A tyrosine in a surface loop, flanked by acidic residues, marks this site on a bacterial pentapeptide repeat-containing protein. The binder is an antibody Fv. All structures and outcomes described here are computational predictions rather than measurements.

Target: MVPYGRNLSTNCSGIELIEEDLSYTNLEEFDLSKANLQKTDLSYANLRGADLSEASLQGANLRGADLTGAYLNRTNLQGADLDGAALEYVDLSTSIYNEETIWTKGFSPNDDTGLEESFGNILD

Starting binder: VH: EVQLVQSGAEVKKPGESLKISCKGSGYIFTRGYIGWVRQMPGKGLEWMGIISTSSSSTRYSPSFQGQVTISADKSISTAYLQWSSLKASDTAMYYCARGPQASLNMQFWGQGTLVTVSS VL: DIQMTQSPSSLSASVGDRVTITCRASQSIRFNLNWYQQKPGKAPKLLIYAADELASGVPSRFSGSGSGTDFTLTISSLQPEDFATYYCQQSRGLSGTFGQGTKVEVK

In silico complex, binder last:
Amino acid sequence: MVPYGRNLSTNCSGIELIEEDLSYTNLEEFDLSKANLQKTDLSYANLRGADLSEASLQGANLRGADLTGAYLNRTNLQGADLDGAALEYVDLSTSIYNEETIWTKGFSPNDDTGLEESFGNILD
Amino acid sequence: EVQLVQSGAEVKKPGESLKISCKGSGYIFTRGYIGWVRQMPGKGLEWMGIISTSSSSTRYSPSFQGQVTISADKSISTAYLQWSSLKASDTAMYYCARGPQASLNMQFWGQGTLVTVSS
Amino acid sequence: DIQMTQSPSSLSASVGDRVTITCRASQSIRFNLNWYQQKPGKAPKLLIYAADELASGVPSRFSGSGSGTDFTLTISSLQPEDFATYYCQQSRGLSGTFGQGTKVEVK
Repeated sequence: MVPYGRNLSTNCSGIELIEEDLSYTNLEEFDLSKANLQKTDLSYANLRGADLSEASLQGANLRGADLTGAYLNRTNLQGADLDGAALEYVDLSTSIYNEETIWTKGFSPNDDTGLEESFGNILD
Repeated sequence: EVQLVQSGAEVKKPGESLKISCKGSGYIFTRGYIGWVRQMPGKGLEWMGIISTSSSSTRYSPSFQGQVTISADKSISTAYLQWSSLKASDTAMYYCARGPQASLNMQFWGQGTLVTVSS
Repeated sequence: DIQMTQSPSSLSASVGDRVTITCRASQSIRFNLNWYQQKPGKAPKLLIYAADELASGVPSRFSGSGSGTDFTLTISSLQPEDFATYYCQQSRGLSGTFGQGTKVEVK
């Protein structure tokens, strides 16, 4: 958890915040490029328009976070939990993710045609 | 086989209203974005704005904010660009383009709609 | 609003030439830059996204480089089908501004 009164500059490029609790924080339009946010709790954080380019969010908790318009170029999302996150107006085409990455229901990061065959057809 | 098919050419007079269309097929229309681009005769490309076809949320270029309306009808997989009162300076080619749900990169383009506004 | 300035506005080249087109943003756009090709009477075609990523189906002779404010599109060996107009577009924020275009013509 980020303590009350913590004065983070909006320029946090390259910052090391591994395993920190940043849940419910307002990080709108922050420069978090190249930040190490591995296993960080960002649940319900406001990340609208934040720059996360080249950041590591490996294993991060992003449940319910607002990532609307965030910059995710070359961002490592492997094992991140994005369930309930707002992902409108983001570009994930150069983001790194894997089978352990959990997406908001109905969202498919690799759906160039808009067909969700891999998520909507669970007939074993 | 993603396709964006735009409505046909228009010849209009100043002061008239106009609504042109961009119909998407070959994909789930509500998964992605439709952007609009103007190209005046002999000129370059100008970004006008974009709509999320899932939420109907719109974003406009500052130059076009309040000048046009971007909308969509999900039930017929169609996005629209609309003027309430055309000016001669609206004479241009208008393209729609589609970006997928997880990318703002406009990979698929309509054929263009030529709008001519003259007295 | 972010202004994009392309250089040159036109150039003449021969098949086999190395062609370089530059694009400058009025403020940092990090990697948020796309390149498009447009032939007369046709819709634009995406070539490069995220400054240096080659779009699907685009020949490897095309490449992009740069970040921040200064970007370059390079055609390593110009082919006959490459005579066209090229546009950069910033994709940072919610509005995408195009450069004014660079016309590549037959020498």

Numbering runs sequentially along each chain, not by an antibody scheme. H: and L: mark the binder's heavy and light chains, and unprefixed residues belong to the target. Each candidate is built on the template, the best design so far.

We begin with L:p.Leu94Thr in CDR-L3, where the leucine rests against Tyr89. Computationally, this candidate binds more favorably than the starting design and becomes the template. The threonine makes no lasting contact, while H:Arg98 now lies against Thr113. The leucine appears dispensable, though the contacts do not clearly explain the gain.

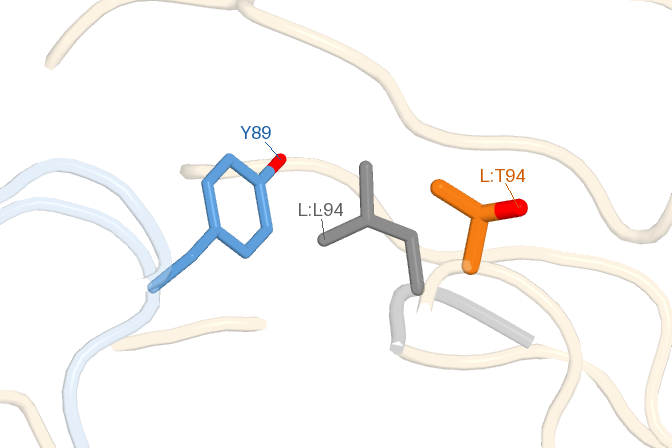
L:p.Leu94Thr beside Tyr89, with the old side chain gray, the new one orange and target residues blue. Dashes in these pictures mark polar contacts in a single prediction; the text follows the consensus of the predictions, so the two can differ.

Consider H:p.Ile50Arg + H:p.Ser52Asn + L:p.Arg30Gly + L:p.Tyr49Arg. H:Ile50 touches Tyr89, H:Ser52 hydrogen-bonds to Glu88 and Tyr89, L:Arg30 forms salt bridges with Asp31 and Asp51, and L:Tyr49 touches Ser93. Predicted affinity is greatly lowered, and the binder cannot be placed reliably. Lost charge pairing and crowding at Tyr89 are both plausible causes.

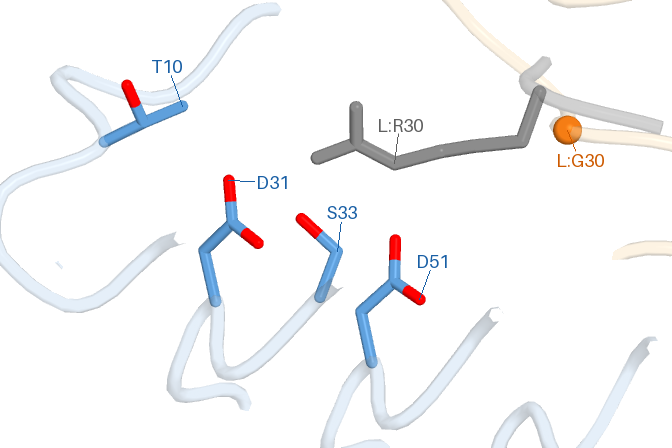
L:p.Arg30Gly, laid onto the template's pose, near Asp31 and Asp51.

Under H:p.Arg59His, which replaces a CDR-H2 arginine lying against Tyr89, predicted affinity hardly moves, so the template stays. Histidine keeps that contact and L:Thr94 gains one with Tyr89, while the H:Arg98–Thr113 and L:Asn32–Tyr71 packing is lost. Arginine's charge seems unnecessary here.

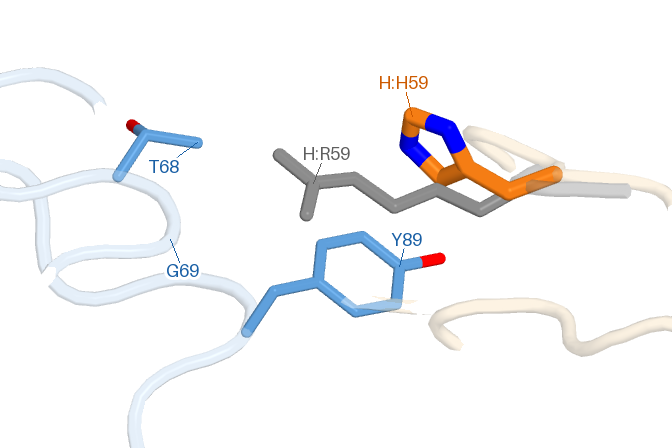
H:p.Arg59His with Thr68, Gly69 and Tyr89.

In H:p.Ser52Glu + H:p.Ser55Asp + H:p.Ser57Ala + L:p.Arg92Thr, the original serines hydrogen-bond to Glu88 and Tyr89, and the arginine pairs with Asp51 while leaning on Tyr71. When these substitutions enter the template, modelled binding declines steeply, with no trustworthy arrangement. New carboxylates probably repel Glu88, and threonine cannot supply the salt bridge.

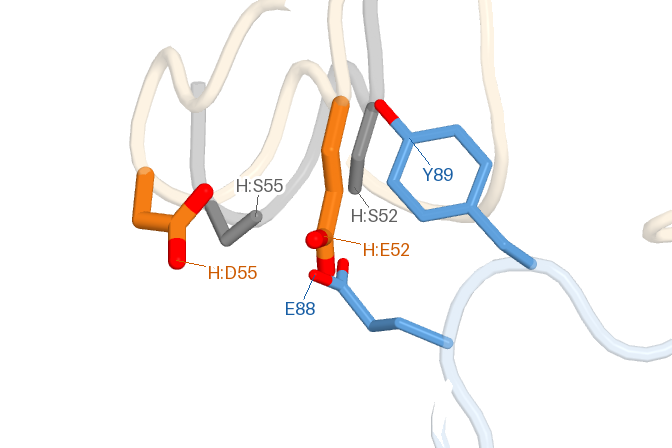
H:p.Ser52Glu + H:p.Ser55Asp, laid onto the template's pose, beside Glu88 and Tyr89.

Next is H:p.Tyr33Arg + H:p.Ser55Phe + H:p.Arg98Asn + H:p.Leu104Arg. H:Tyr33 and H:Leu104 press against Tyr89, the former also hydrogen-bonding to its backbone. H:Ser55 bonds to Glu88, and H:Arg98 to the backbone of Asp112 and Thr113. The change sharply decreases predicted affinity and leaves the binding geometry uncertain. Surrounding an aromatic ring with flexible, charged side chains may be part of the cost.

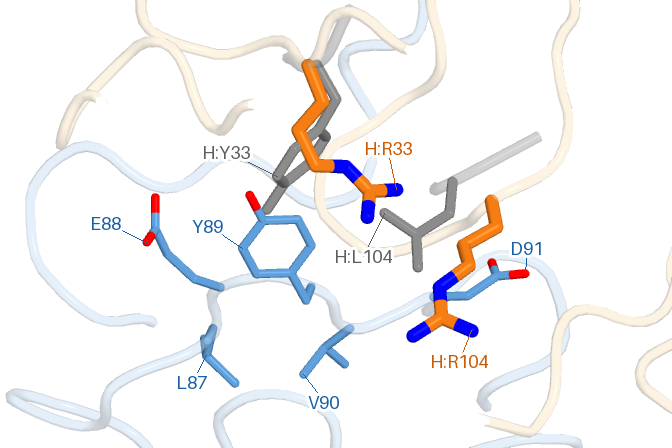
H:p.Leu104Arg + H:p.Tyr33Arg, laid onto the template's pose, around Tyr89 and Asp91.

H:p.Tyr33Leu + H:p.Thr58Ile + H:p.Pro100Thr + L:p.Arg30Lys replaces the same tyrosine, a threonine grazing Tyr89, a proline against Asp112 and the arginine bridging Asp31 and Asp51. Computationally, this candidate binds far less favorably than the template, and no dependable complex emerges. Lysine preserves the charge, but leucine cannot make tyrosine's hydrogen bond, which may matter.

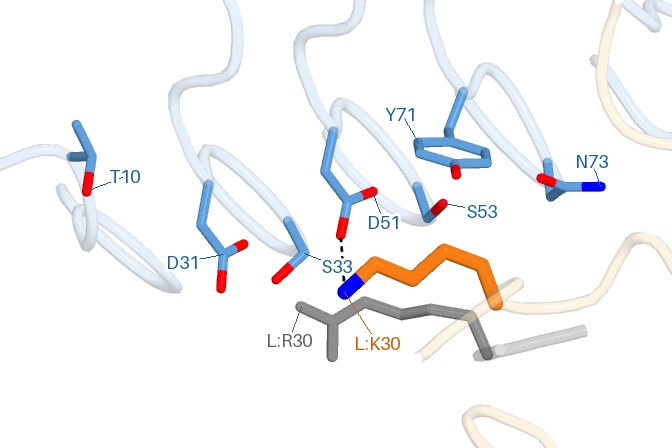
L:p.Arg30Lys near Asp31, Ser33 and Asp51.

Consider H:p.Tyr33Ile + H:p.Gln101Ile + L:p.Arg30Gly + L:p.Arg92Ile. The tyrosine holds Tyr89, and both arginines pair with Asp51. The glutamine lies on Phe107 and hydrogen-bonds to the backbone of Gly106 and Ser108. Predicted affinity is much lowered, without a credible placement. Removing polar groups across so much of the site probably leaves little to orient the binder.

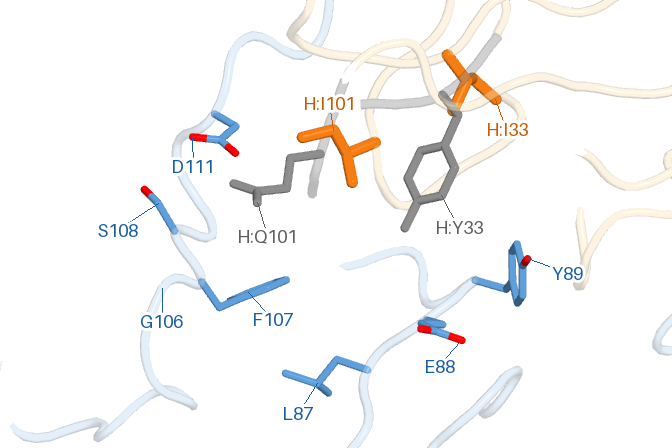
H:p.Gln101Ile + H:p.Tyr33Ile with Tyr89, Gly106, Phe107 and Ser108.

H:p.Arg59His + L:p.Ser91Ile + L:p.Gly96His changes the arginine against Tyr89 and two CDR-L3 residues with no persistent target contact. Under these substitutions, predicted affinity moves upward, and all three enter the template. H:His59 stays against Tyr89, L:Ile91 brushes Asp91, and L:His96 makes no stable contact. H:Ala102 gains a backbone hydrogen bond with Ser93 and H:Leu104 settles against Asp91, while the H:Arg98–Thr113 and L:Asn32–Tyr71 packing disappears. Since H:p.Arg59His alone is neutral, the light-chain pair probably contributes, perhaps by supporting CDR-H3.

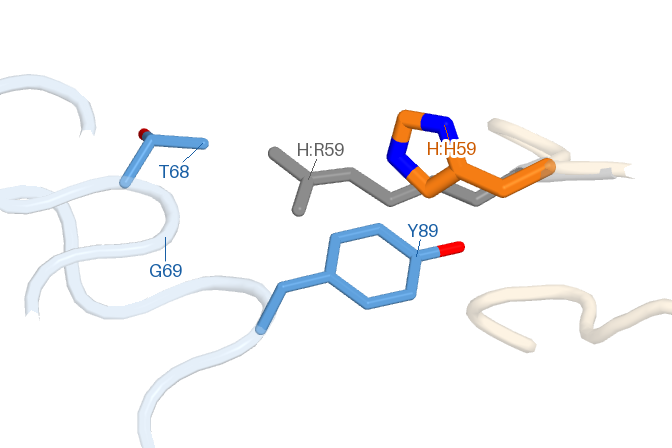
H:p.Arg59His alongside Thr68, Gly69 and Tyr89.

In H:p.Ile50Trp + H:p.His59Leu + L:p.Phe31Tyr + L:p.Arg92Trp, the heavy-chain residues border Tyr89, the phenylalanine touches Glu54, and the arginine engages Asp51 and Tyr71. When these substitutions are introduced, modelled binding declines. Both heavy-chain replacements still touch Tyr89, and L:Tyr31 hydrogen-bonds to Glu54 and meets Arg74. L:Trp92 covers Asp51 and Tyr71 without a salt bridge, and the recent CDR-H3 contacts with Ser93 and Asp91 vanish. Added bulk apparently does not repay these losses.

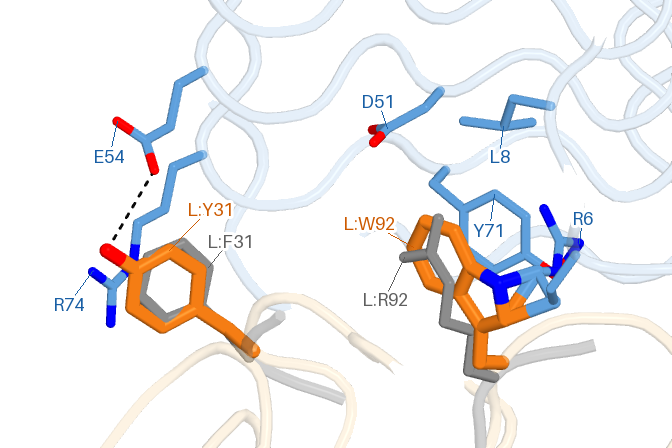
L:p.Arg92Trp + L:p.Phe31Tyr among Asp51, Glu54, Tyr71 and Arg74.

H:p.Arg31Leu + H:p.Tyr33Ile + L:p.Arg92Ile replaces an arginine skimming Gly106, the tyrosine holding Tyr89 and the arginine paired with Asp51. The change greatly decreases predicted affinity. H:Leu31 still skims Gly106 and the isoleucines touch Tyr89 and Tyr71, but the hydrogen bond and salt bridge are gone. The binder shifts, and H:Ser52 loses its bond to Tyr89. Nonpolar contact alone seems insufficient to hold it in register.

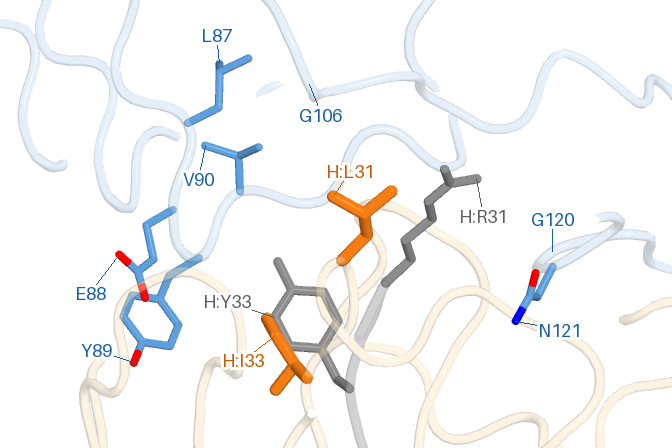
H:p.Arg31Leu + H:p.Tyr33Ile near Tyr89 and Gly106.

Now take H:p.Arg31Asn + H:p.Ser55Thr + H:p.Ser103Val + L:p.Phe31Leu. H:Arg31 lightly touches Gly106, H:Ser55 bonds to Glu88, H:Ser103 grazes Val90, Asp91 and Ser93, and L:Phe31 lies against Glu54. Computationally, this candidate binds far less favorably, with no reliable orientation. Branched side chains may fit poorly where the serines sit, but the contacts do not identify a cause.

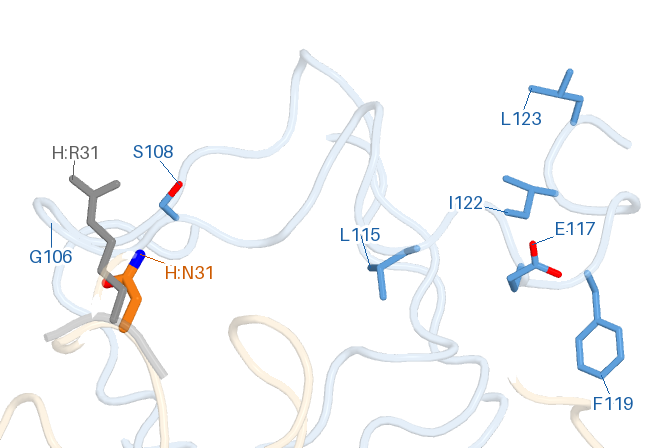
H:p.Arg31Asn with Gly106, Ser108 and Glu117.

Consider H:p.Ser55Tyr + H:p.His59Asn + L:p.Arg92Tyr, at positions engaging Glu88, Tyr89 and the Asp51–Tyr71 patch, respectively. Predicted affinity is lowered. H:Tyr55 merely rests against Glu88, which loses its hydrogen bonds from H:Ser52 and H:Ser54 as well, though it gains one from H:Ser57. H:Asn59 leaves Tyr89 for Val2 and Pro3. L:Tyr92 touches Arg6 and Tyr71 and hydrogen-bonds to Asp51, probably a weaker substitute for charge pairing.

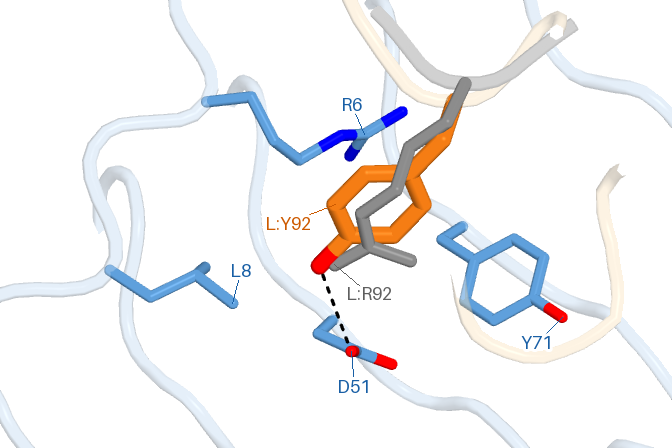
L:p.Arg92Tyr with Arg6, Asp51 and Tyr71.

In H:p.Tyr27Leu + H:p.Ser54Ile + L:p.Arg92Lys + L:p.Gly93Leu, the tyrosine brushes Thr113, the serine bonds to Glu88, the arginine pairs with Asp51, and the glycine backbone bonds to Tyr71. Under these substitutions, predicted affinity moves far downward. H:Leu27 meets Asp112, and H:Ile54 touches Glu88 without bonding. L:Lys92 takes over the backbone bond to Tyr71 from position 93 but misses Asp51, and H:Gln101 leaves Phe107. Positive charge alone apparently does not secure the salt bridge.

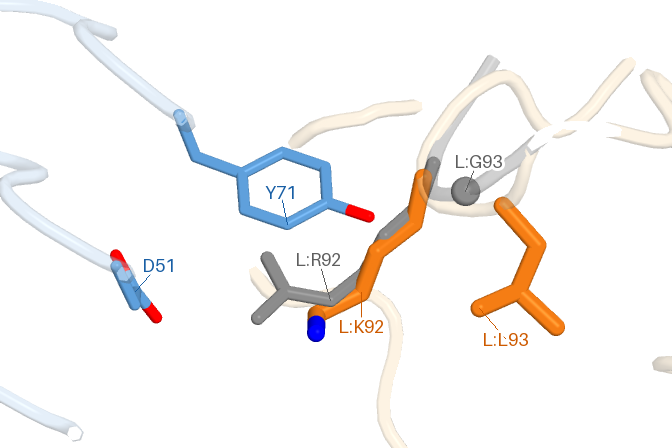
L:p.Arg92Lys + L:p.Gly93Leu beside Asp51 and Tyr71.

H:p.Ile28His + H:p.Tyr33Met + L:p.Asp52Lys replaces an isoleucine grazing Gly114, the tyrosine on Tyr89 and an aspartate paired with Arg74. When these substitutions are introduced, modelled binding declines severely, and the binder's position is unresolved. Lysine would be expected to repel Arg74, and methionine lacks tyrosine's ring and hydroxyl.

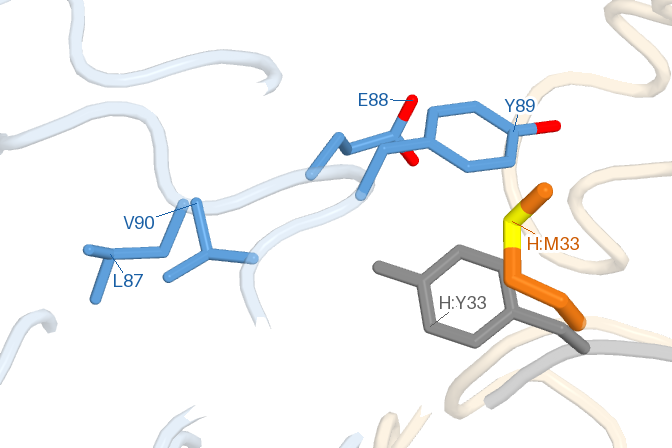
H:p.Tyr33Met, laid onto the template's pose, beside Glu88 and Tyr89.

In H:p.Ile28Thr + H:p.Ser52Ala + H:p.Pro100Gly + H:p.Asn105His, the serine hydrogen-bonds to Glu88 and Tyr89. The isoleucine only skims Gly114, the proline Asp112, and the asparagine Asp91 and Ser93. The change increases predicted affinity, and all four substitutions are kept. H:Ala52 nestles against Glu88 and Tyr89, retaining its backbone bond to the latter, although neither it nor H:Ser54 now bonds to Glu88. H:Thr28 makes no lasting contact, H:Gly100 and H:His105 remain marginal, and H:Leu104 gains a backbone bond to Asp91. Glycine may let CDR-H3 settle better, but no substitution can be credited alone.

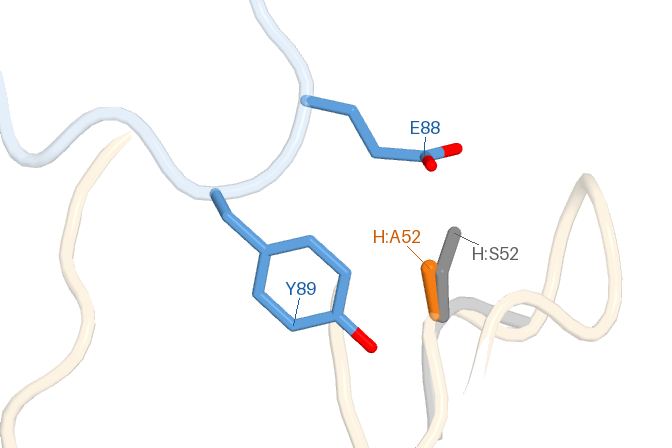
H:p.Ser52Ala beside Glu88 and Tyr89.

This candidate is the best overall, with a confidently modelled interface and predicted binding far better than at the start. It carries H:p.Ile28Thr + H:p.Ser52Ala + H:p.Arg59His + H:p.Pro100Gly + H:p.Asn105His + L:p.Ser91Ile + L:p.Leu94Thr + L:p.Gly96His.

Final binder: VH: EVQLVQSGAEVKKPGESLKISCKGSGYTFTRGYIGWVRQMPGKGLEWMGIIATSSSSTHYSPSFQGQVTISADKSISTAYLQWSSLKASDTAMYYCARGGQASLHMQFWGQGTLVTVSS VL: DIQMTQSPSSLSASVGDRVTITCRASQSIRFNLNWYQQKPGKAPKLLIYAADELASGVPSRFSGSGSGTDFTLTISSLQPEDFATYYCQQIRGTSHTFGQGTKVEVK

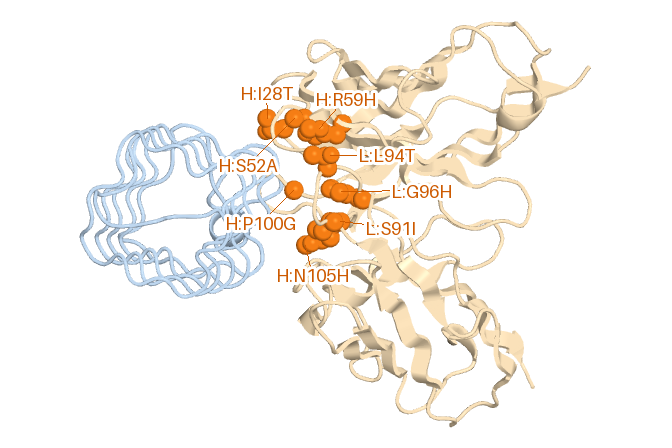
The final complex, with the target pale blue, the binder pale orange and side chains differing from the start as orange spheres.

The predictions favor a binder that encloses Tyr89 with H:Tyr33, H:Ile50, H:His59 and H:Leu104. Every candidate lacking H:Tyr33 fares far worse, although each carries other substitutions too. Beside Glu88, they favor small side chains, with alanine or serine at H:52 and serine at H:55. CDR-H3 supplies hydrogen bonds, from H:Gln101 to the backbone of Gly106 and Ser108, H:Ala102 to Leu92, H:Ser103 to Asp112 and H:Leu104 to Asp91.

On the light chain, the predictions favor complementary charge: L:Arg30 and L:Arg92 at Asp51, and L:Asp52 at Arg74. They disfavor combinations that put acids or bulk beside Glu88, place lysine opposite Arg74, or trade L:Arg92 for anything tried, even lysine. The predicted gains come with these anchors intact, mostly through substitutions at their margins.